Engineer: The target is a DUF4357 domain-containing protein from the Terrabacteria group.

Target sequence: MIEAKCKRTDEGFVVLKNSMIEIIDSVAIPKSIKELRKEYINKNEIIDGRISKNYLFNSSSYAAAFVLGTNANGKTHWKTENGISLKDLEENEMK

Starting minibinder: SPAAEDSIVIRVEEDYARVVGAMSEEDLNRLRDEFFAKYPDVERDTREGRHSLLVFILDKVGQ

Modelled complex:
């Protein structure tokens, strides 16, 4: 089960501790994300698919790729609790 | 902006169920064929293969 929470902040996208992530890397995973996930596993910061720390990313797509273990469009994958996609949320904010 | 708008989530199983429920079997089969044509080395009946396909479908529908 993949269930992750993220906060949008002035500094970027923070994937919150206790999120459940996919631990199996796909062939499509960005190299930088693959290396980062390997680093956190080696440091015992991901235990049974659950992250033990908050992780900051400068893009929503990298935050999504970290969670999903594959290349992913963050604008469509990240949603508010009410189901509003990040893409729609950002478009509404520009009005 | 309100704190609720700063909190975003990914729930893969819920997102996939919603997307699949809105698609015809024909459209799902077309996307499946497209995915494995793009990634021919990915095994169809593995956890990696099913998960990677799932994210591919979510990305395509979200566009």
């Amino acid at each position: 089960m993949i269930e992750a929470k993220c906060k949008r902040t002035d500094e970027g996208f923070v994937v919150l501790k206790n999120s459940m992530i996919e631990i199996i890397d796909s062939v499509a995973i960005p190299k930088s994300i693959k290396e980062l996930r390997k680093e956190y596993i080696n440091k015992n910061e991901i235990i049974d698919g659950r992250i033990s720390k908050n992780y900051l990313f400068n893009s929503s797509s990298y935050a999504a790729a970290f969670v999903l273990g594959t290349n992913a469009n963050g604008k469509t994958h990240w949603k508010t609790e009410n189901g509003i996609s990040l893409k729609d949320l950002e478009e509404n904010e520009m009005k | 902006s309100p704190a609720a708008e700063d909190s975003i989530v990914i729930r893969v199983e819920e997102d996939y169920a919603r997307v699949v429920g809105a698609m015809s079997e024909e459209d799902l089969n077309r996307l499946r064929d497209e995915f494995f044509a793009k990634y021919p080395d990915v095994e169809r009946d593995t956890r990696e293969g099913r998960h990677s396909l799932l994210v591919f479908i979510l990305d395509k529908v979200g566009q």

Every structure and binding outcome here is a computer prediction rather than a measurement.

Does Val12Pro make this a better binder?

Analyst: Yes, it is predicted to be far better. At position 12, in the binder's first helix, proline gives up valine's backbone hydrogen bond to target Ile2, but still rests against that residue and also reaches target Leu68. The added nonpolar contact and a stiffer backbone may outweigh the lost bond. This candidate becomes the best design so far.

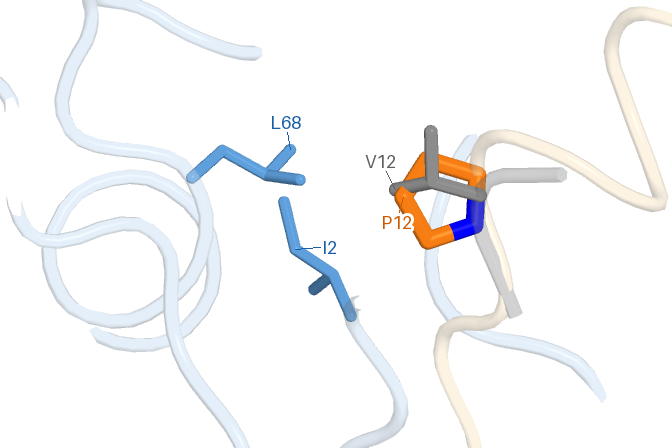
Val12Pro, with the old side chain in gray, the new one in orange, and target Ile2 and Leu68 in blue. Here and below, any dashes link polar atoms that lie close in one sampled model; only those that persist from model to model count as bonds in the text.

Engineer: With Pro12 in place, is Ile8Leu tolerated without loss of affinity?

Analyst: Yes, predicted affinity is about the same. This strand residue keeps its backbone pairing with target Cys6 and its packing against Cys6, Trp78 and Lys79, while trading target Arg8 and Phe13 for Thr80. Either hydrophobic shape seems to fit, and Ile8 stays.

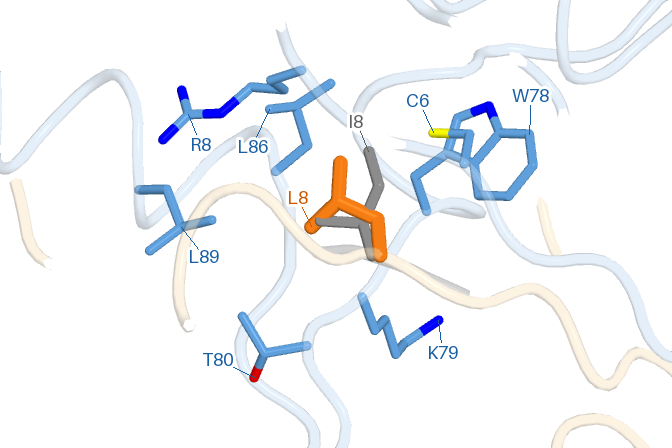
Ile8Leu among target Cys6, Arg8, Trp78, Lys79 and Thr80.

Engineer: If Arg11Pro were adopted, would it be worth keeping?

Analyst: No, modelled binding declines sharply. Binder Arg11, just past the strand, forms salt bridges with target Glu3 and Glu81. Proline loses them and touches target Lys79 instead, while binder Pro12 loses its packing on target Ile2 and Leu68. Both the missing charge and a constrained backbone could contribute.

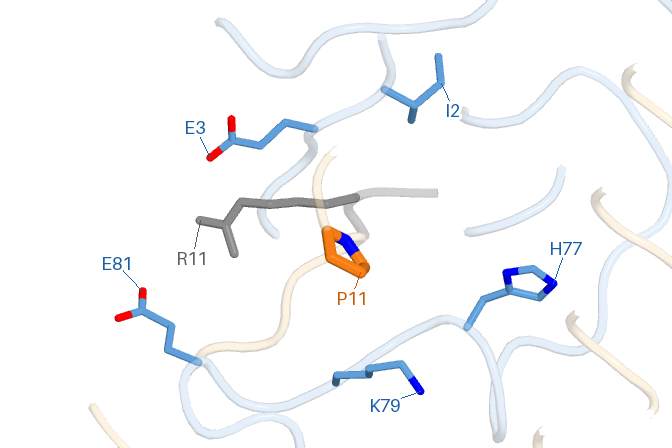
Arg11Pro with target Ile2, Glu3, Lys79 and Glu81.

Engineer: Is Val55Glu a gain-of-affinity mutation?

Analyst: No, it reduces predicted affinity. Val55, in the binder's third helix, lies against target Leu68, Thr70 and His77, whereas glutamate retains only Thr70. A charged group probably suits this partly nonpolar patch poorly.

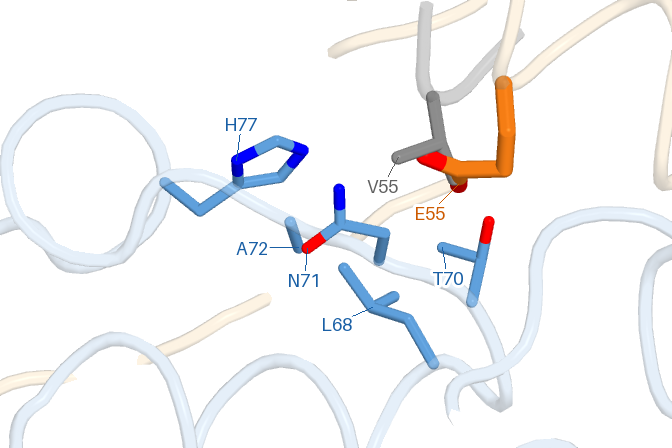
Val55Glu with target Leu68, Thr70 and His77.

Engineer: Does Glu5Ser leave affinity intact?

Analyst: Yes, computed affinity is intact. Serine keeps this binder loop's backbone hydrogen bond to target Arg8 and its contact with Leu89. It also removes a negative charge near target Glu93, to no evident benefit, so Glu5 stays.

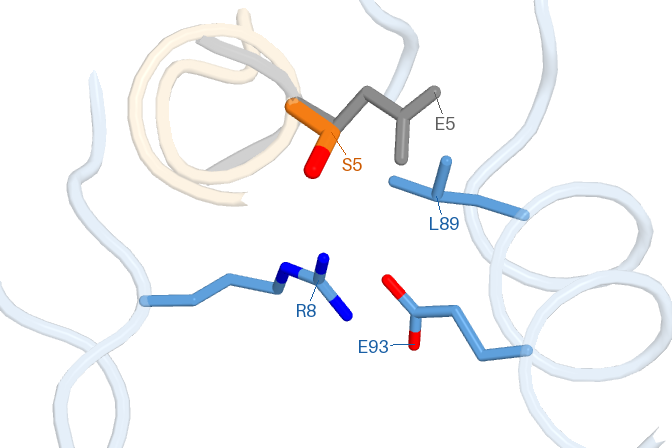
Glu5Ser with target Arg8, Leu89 and Glu93.

Engineer: Does Glu13Met improve the binder?

Analyst: No, it is predicted to be far worse. Glu13, in the binder's first helix, only grazes target Met1 and Ile2, yet the methionine candidate cannot be placed reliably on the target. Such light contacts don't explain so large a loss.

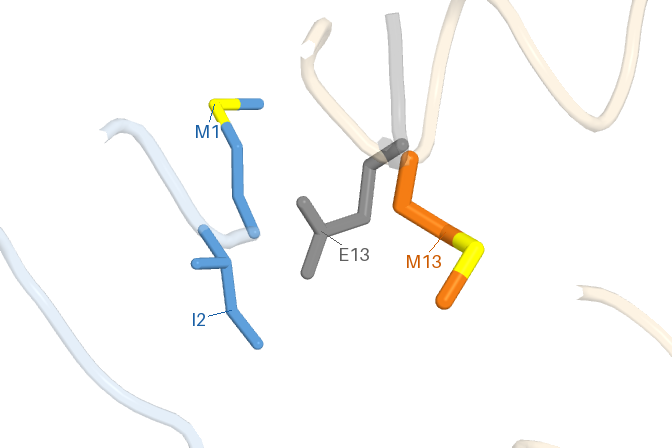
Glu13Met with target Met1 and Ile2.

Engineer: Can the binder take Asp59Asn without losing affinity?

Analyst: Yes, and predicted affinity even improves. This third-helix residue keeps its hydrogen bond to target His77, while its bond to the target backbone moves from Asn73 to Asn71. Unlike aspartate, the neutral amide can donate hydrogen bonds, which may suit this loop. Binder Phe35 and Glu48 also gain contact with target Val27, though some contacts elsewhere lapse. This candidate, carrying Pro12 and Asn59, is now the best design so far.

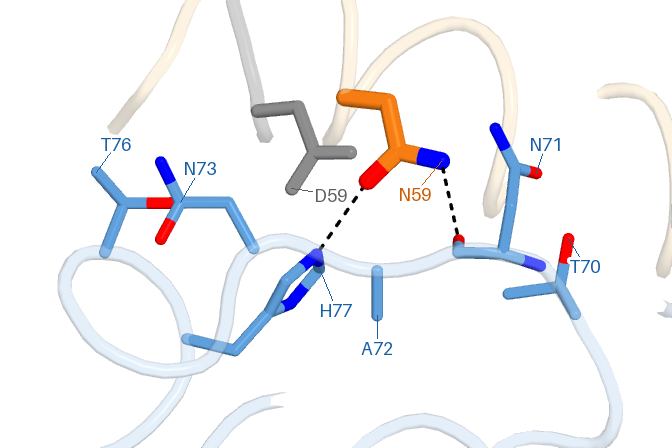
Asp59Asn with target Asn71, Asn73 and His77.

Engineer: Would Glu13Ala be worth adopting on top of that?

Analyst: No, expected binding falls steeply. Binder Glu13 now rests against target Ile2, and with alanine no trustworthy bound arrangement emerges. Since methionine fares similarly, glutamate may help stabilize the start of the binder's helix, but the contacts don't establish that.

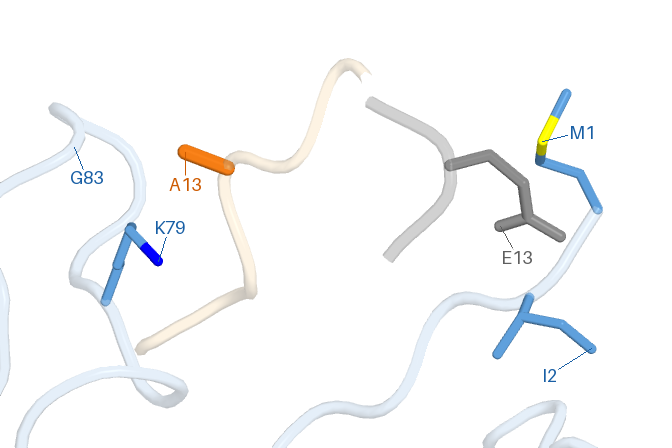
Glu13Ala, overlaid on the earlier design's pose, with target Met1, Ile2, Lys79 and Gly83.

Engineer: Does Arg47Met bring a gain in affinity?

Analyst: No, predicted affinity is essentially unchanged. Both side chains lean on target Ile24 from the binder's third helix, suggesting that the contact relies on the hydrocarbon stem more than the charge. Arg47 stays.

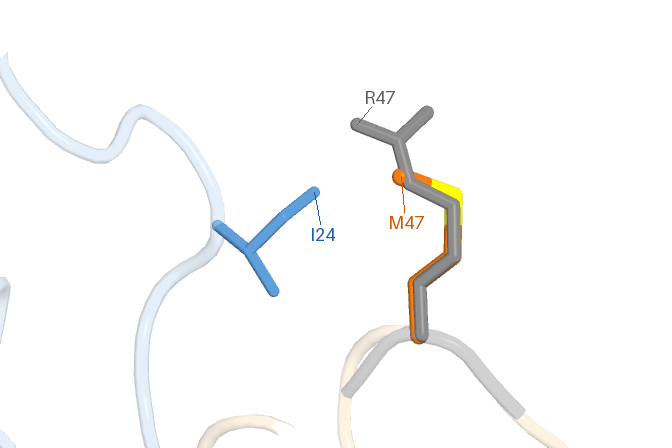
Arg47Met beside target Ile24.

Engineer: Is affinity preserved with Ile10Leu?

Analyst: Yes, it is predicted to hold. This strand residue still pairs with the backbone of target Ala4 and nestles among Ala64, Leu68, His77 and Trp78. Leucine also reaches target Val67, but isoleucine seems to fill this largely hydrophobic pocket well enough and is retained.

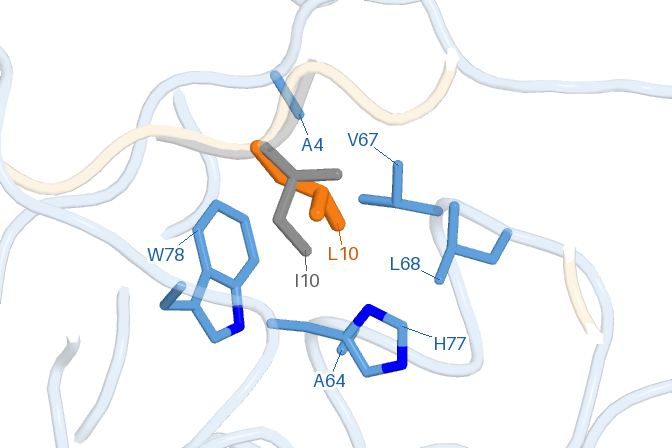
Ile10Leu among target Ala4, Ala64, Val67, Leu68, His77 and Trp78.

Engineer: Does Arg47Glu make a better binder?

Analyst: No, modelled binding is about the same. Glutamate touches target Ile24 as arginine and methionine do. With positive, neutral and negative side chains faring alike, charge appears unimportant here, and the binder keeps Arg47.

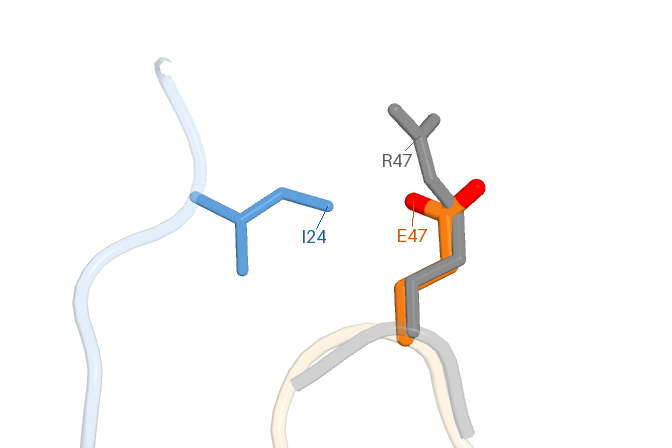
Arg47Glu beside target Ile24.

Engineer: Is Glu5Ile tolerated?

Analyst: Yes, with computed affinity unchanged. In the best design so far, Glu5 merely brushes target Lys7. Isoleucine makes a backbone hydrogen bond to target Arg8 and meets Leu89, but like serine it brings no advantage and isn't kept. This loop position probably contributes little.

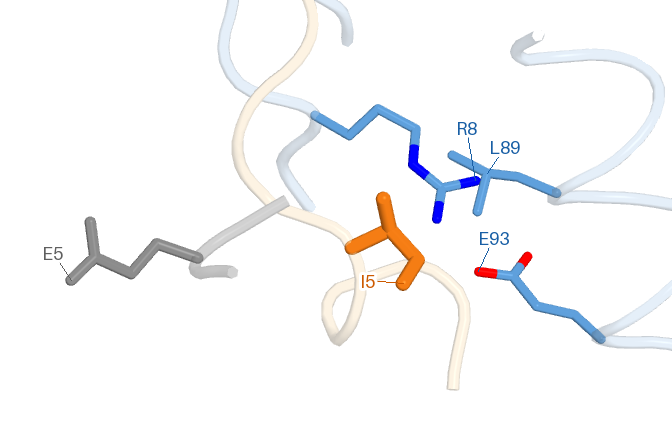
Glu5Ile, with the earlier binder overlaid on the new pose, near target Arg8, Leu89 and Glu93.

Engineer: If Glu48Asp were adopted, would it help binding?

Analyst: No, predicted binding declines. The shorter side chain, in the third helix, contacts target Ile24 instead of Val27. Binder Phe35 also loses Val27, and binder His51 and Ser52 lose target Ser26. Despite gains elsewhere, including a salt bridge from binder Arg47 to target Glu22, glutamate's reach seems to seat this target loop better.

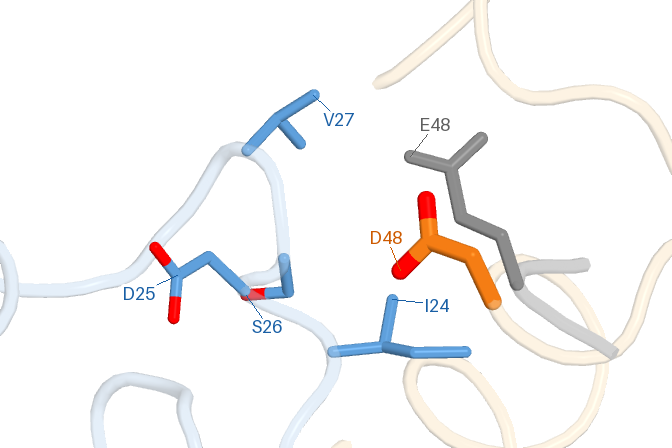
Glu48Asp with target Ile24, Asp25, Ser26 and Val27.

Engineer: Is His51Lys a gain-of-affinity mutation?

Analyst: No, it greatly reduces expected affinity. Binder His51 fits against target Glu22, Ile24 and Ser26 and hydrogen-bonds to the backbones of target Ile24 and Leu68. Lysine keeps most of this, but loses Ser26 and puts a positive charge near target Arg37. Binder Asn59 also loses its bond to target His77. Repulsion and the loss of the compact ring are plausible causes.

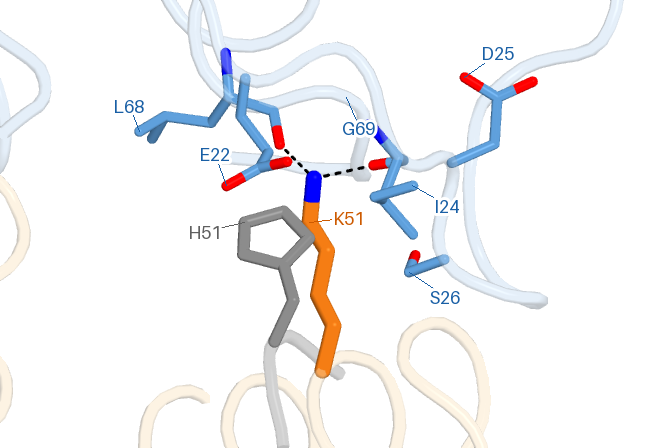
His51Lys with target Glu22, Ile24, Ser26 and Leu68.

Engineer: Does Gly62Asn leave affinity intact?

Analyst: Yes, modelled affinity holds steady. Gly62, near the binder's end, hardly reaches target Thr76, while asparagine packs against it and adds a backbone hydrogen bond. Contacts from a presumably mobile tail may be worth little, and glycine stays.

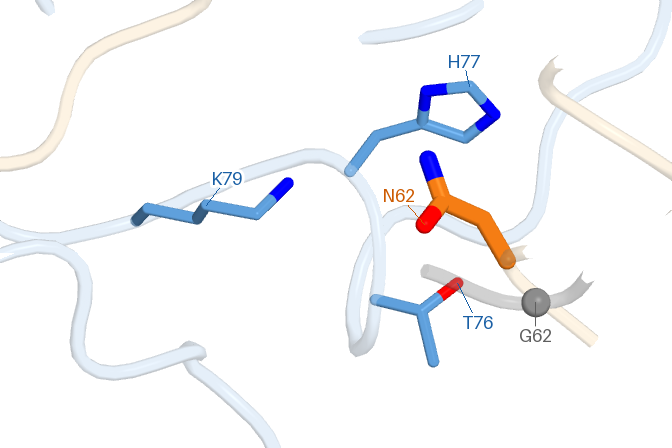
Gly62Asn with target Thr76, His77 and Lys79.

Engineer: Does Ser7Val make this a better binder?

Analyst: No, it is predicted to be no different. Serine, on the binder's strand, skims target Cys6, Lys7, Lys79 and Thr80, and valine skims only Cys6 and Thr80. Neither appears to engage the target enough to matter, so Ser7 stays.

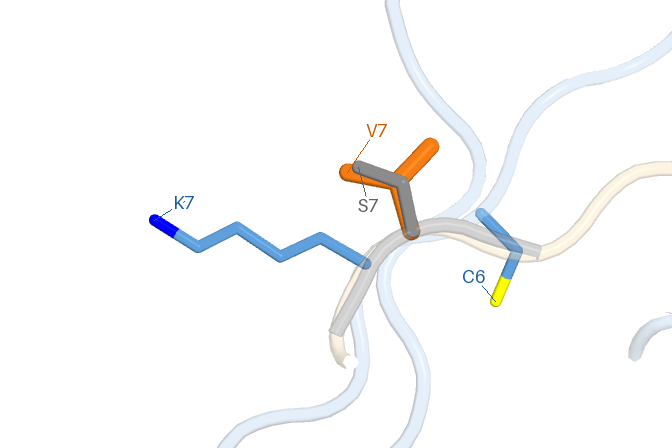
Ser7Val with target Cys6 and Lys7.

Engineer: Which design is best overall?

Analyst: The one carrying Val12Pro and Asp59Asn. Its interface is modelled with confidence, and it is predicted to bind far better than the starting design.

Final sequence: SPAAEDSIVIRPEEDYARVVGAMSEEDLNRLRDEFFAKYPDVERDTREGRHSLLVFILNKVGQ

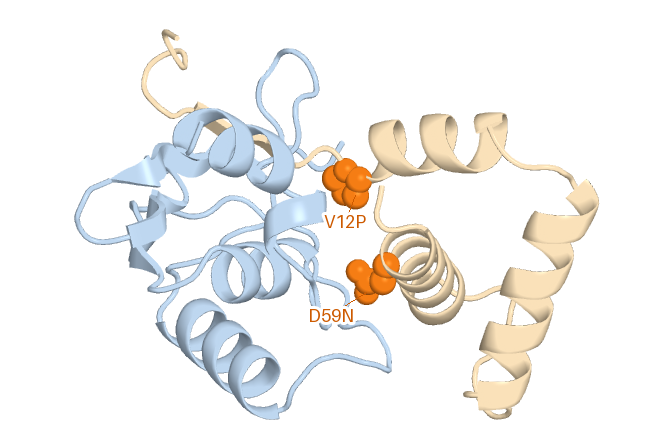
The final complex, with the target in pale blue, the binder in pale orange, and binder Pro12 and Asn59 as orange spheres.

Engineer: What does this target want from a binder?

Analyst: The predictions favor a binder strand that pairs with the backbone of target Ala4, Cys6 and Lys79, with isoleucine or leucine at binder positions 8 and 10. Just beyond it, they favor Arg11 for target Glu3 and Glu81, Pro12 against target Ile2 and Leu68, and glutamate at 13, though its role is unclear.

Along the binder's third helix, they favor Glu48 reaching target Val27, His51 bridging target Ile24 and Leu68, nonpolar Val55, and a neutral amide at 59 for target Asn71 and His77.

The mutations tried at binder positions 5, 7, 47 and 62 barely move predicted binding, even where they add contacts. The predictions argue against proline at 11, methionine or alanine at 13, a shorter acid at 48, lysine at 51 and glutamate at 55.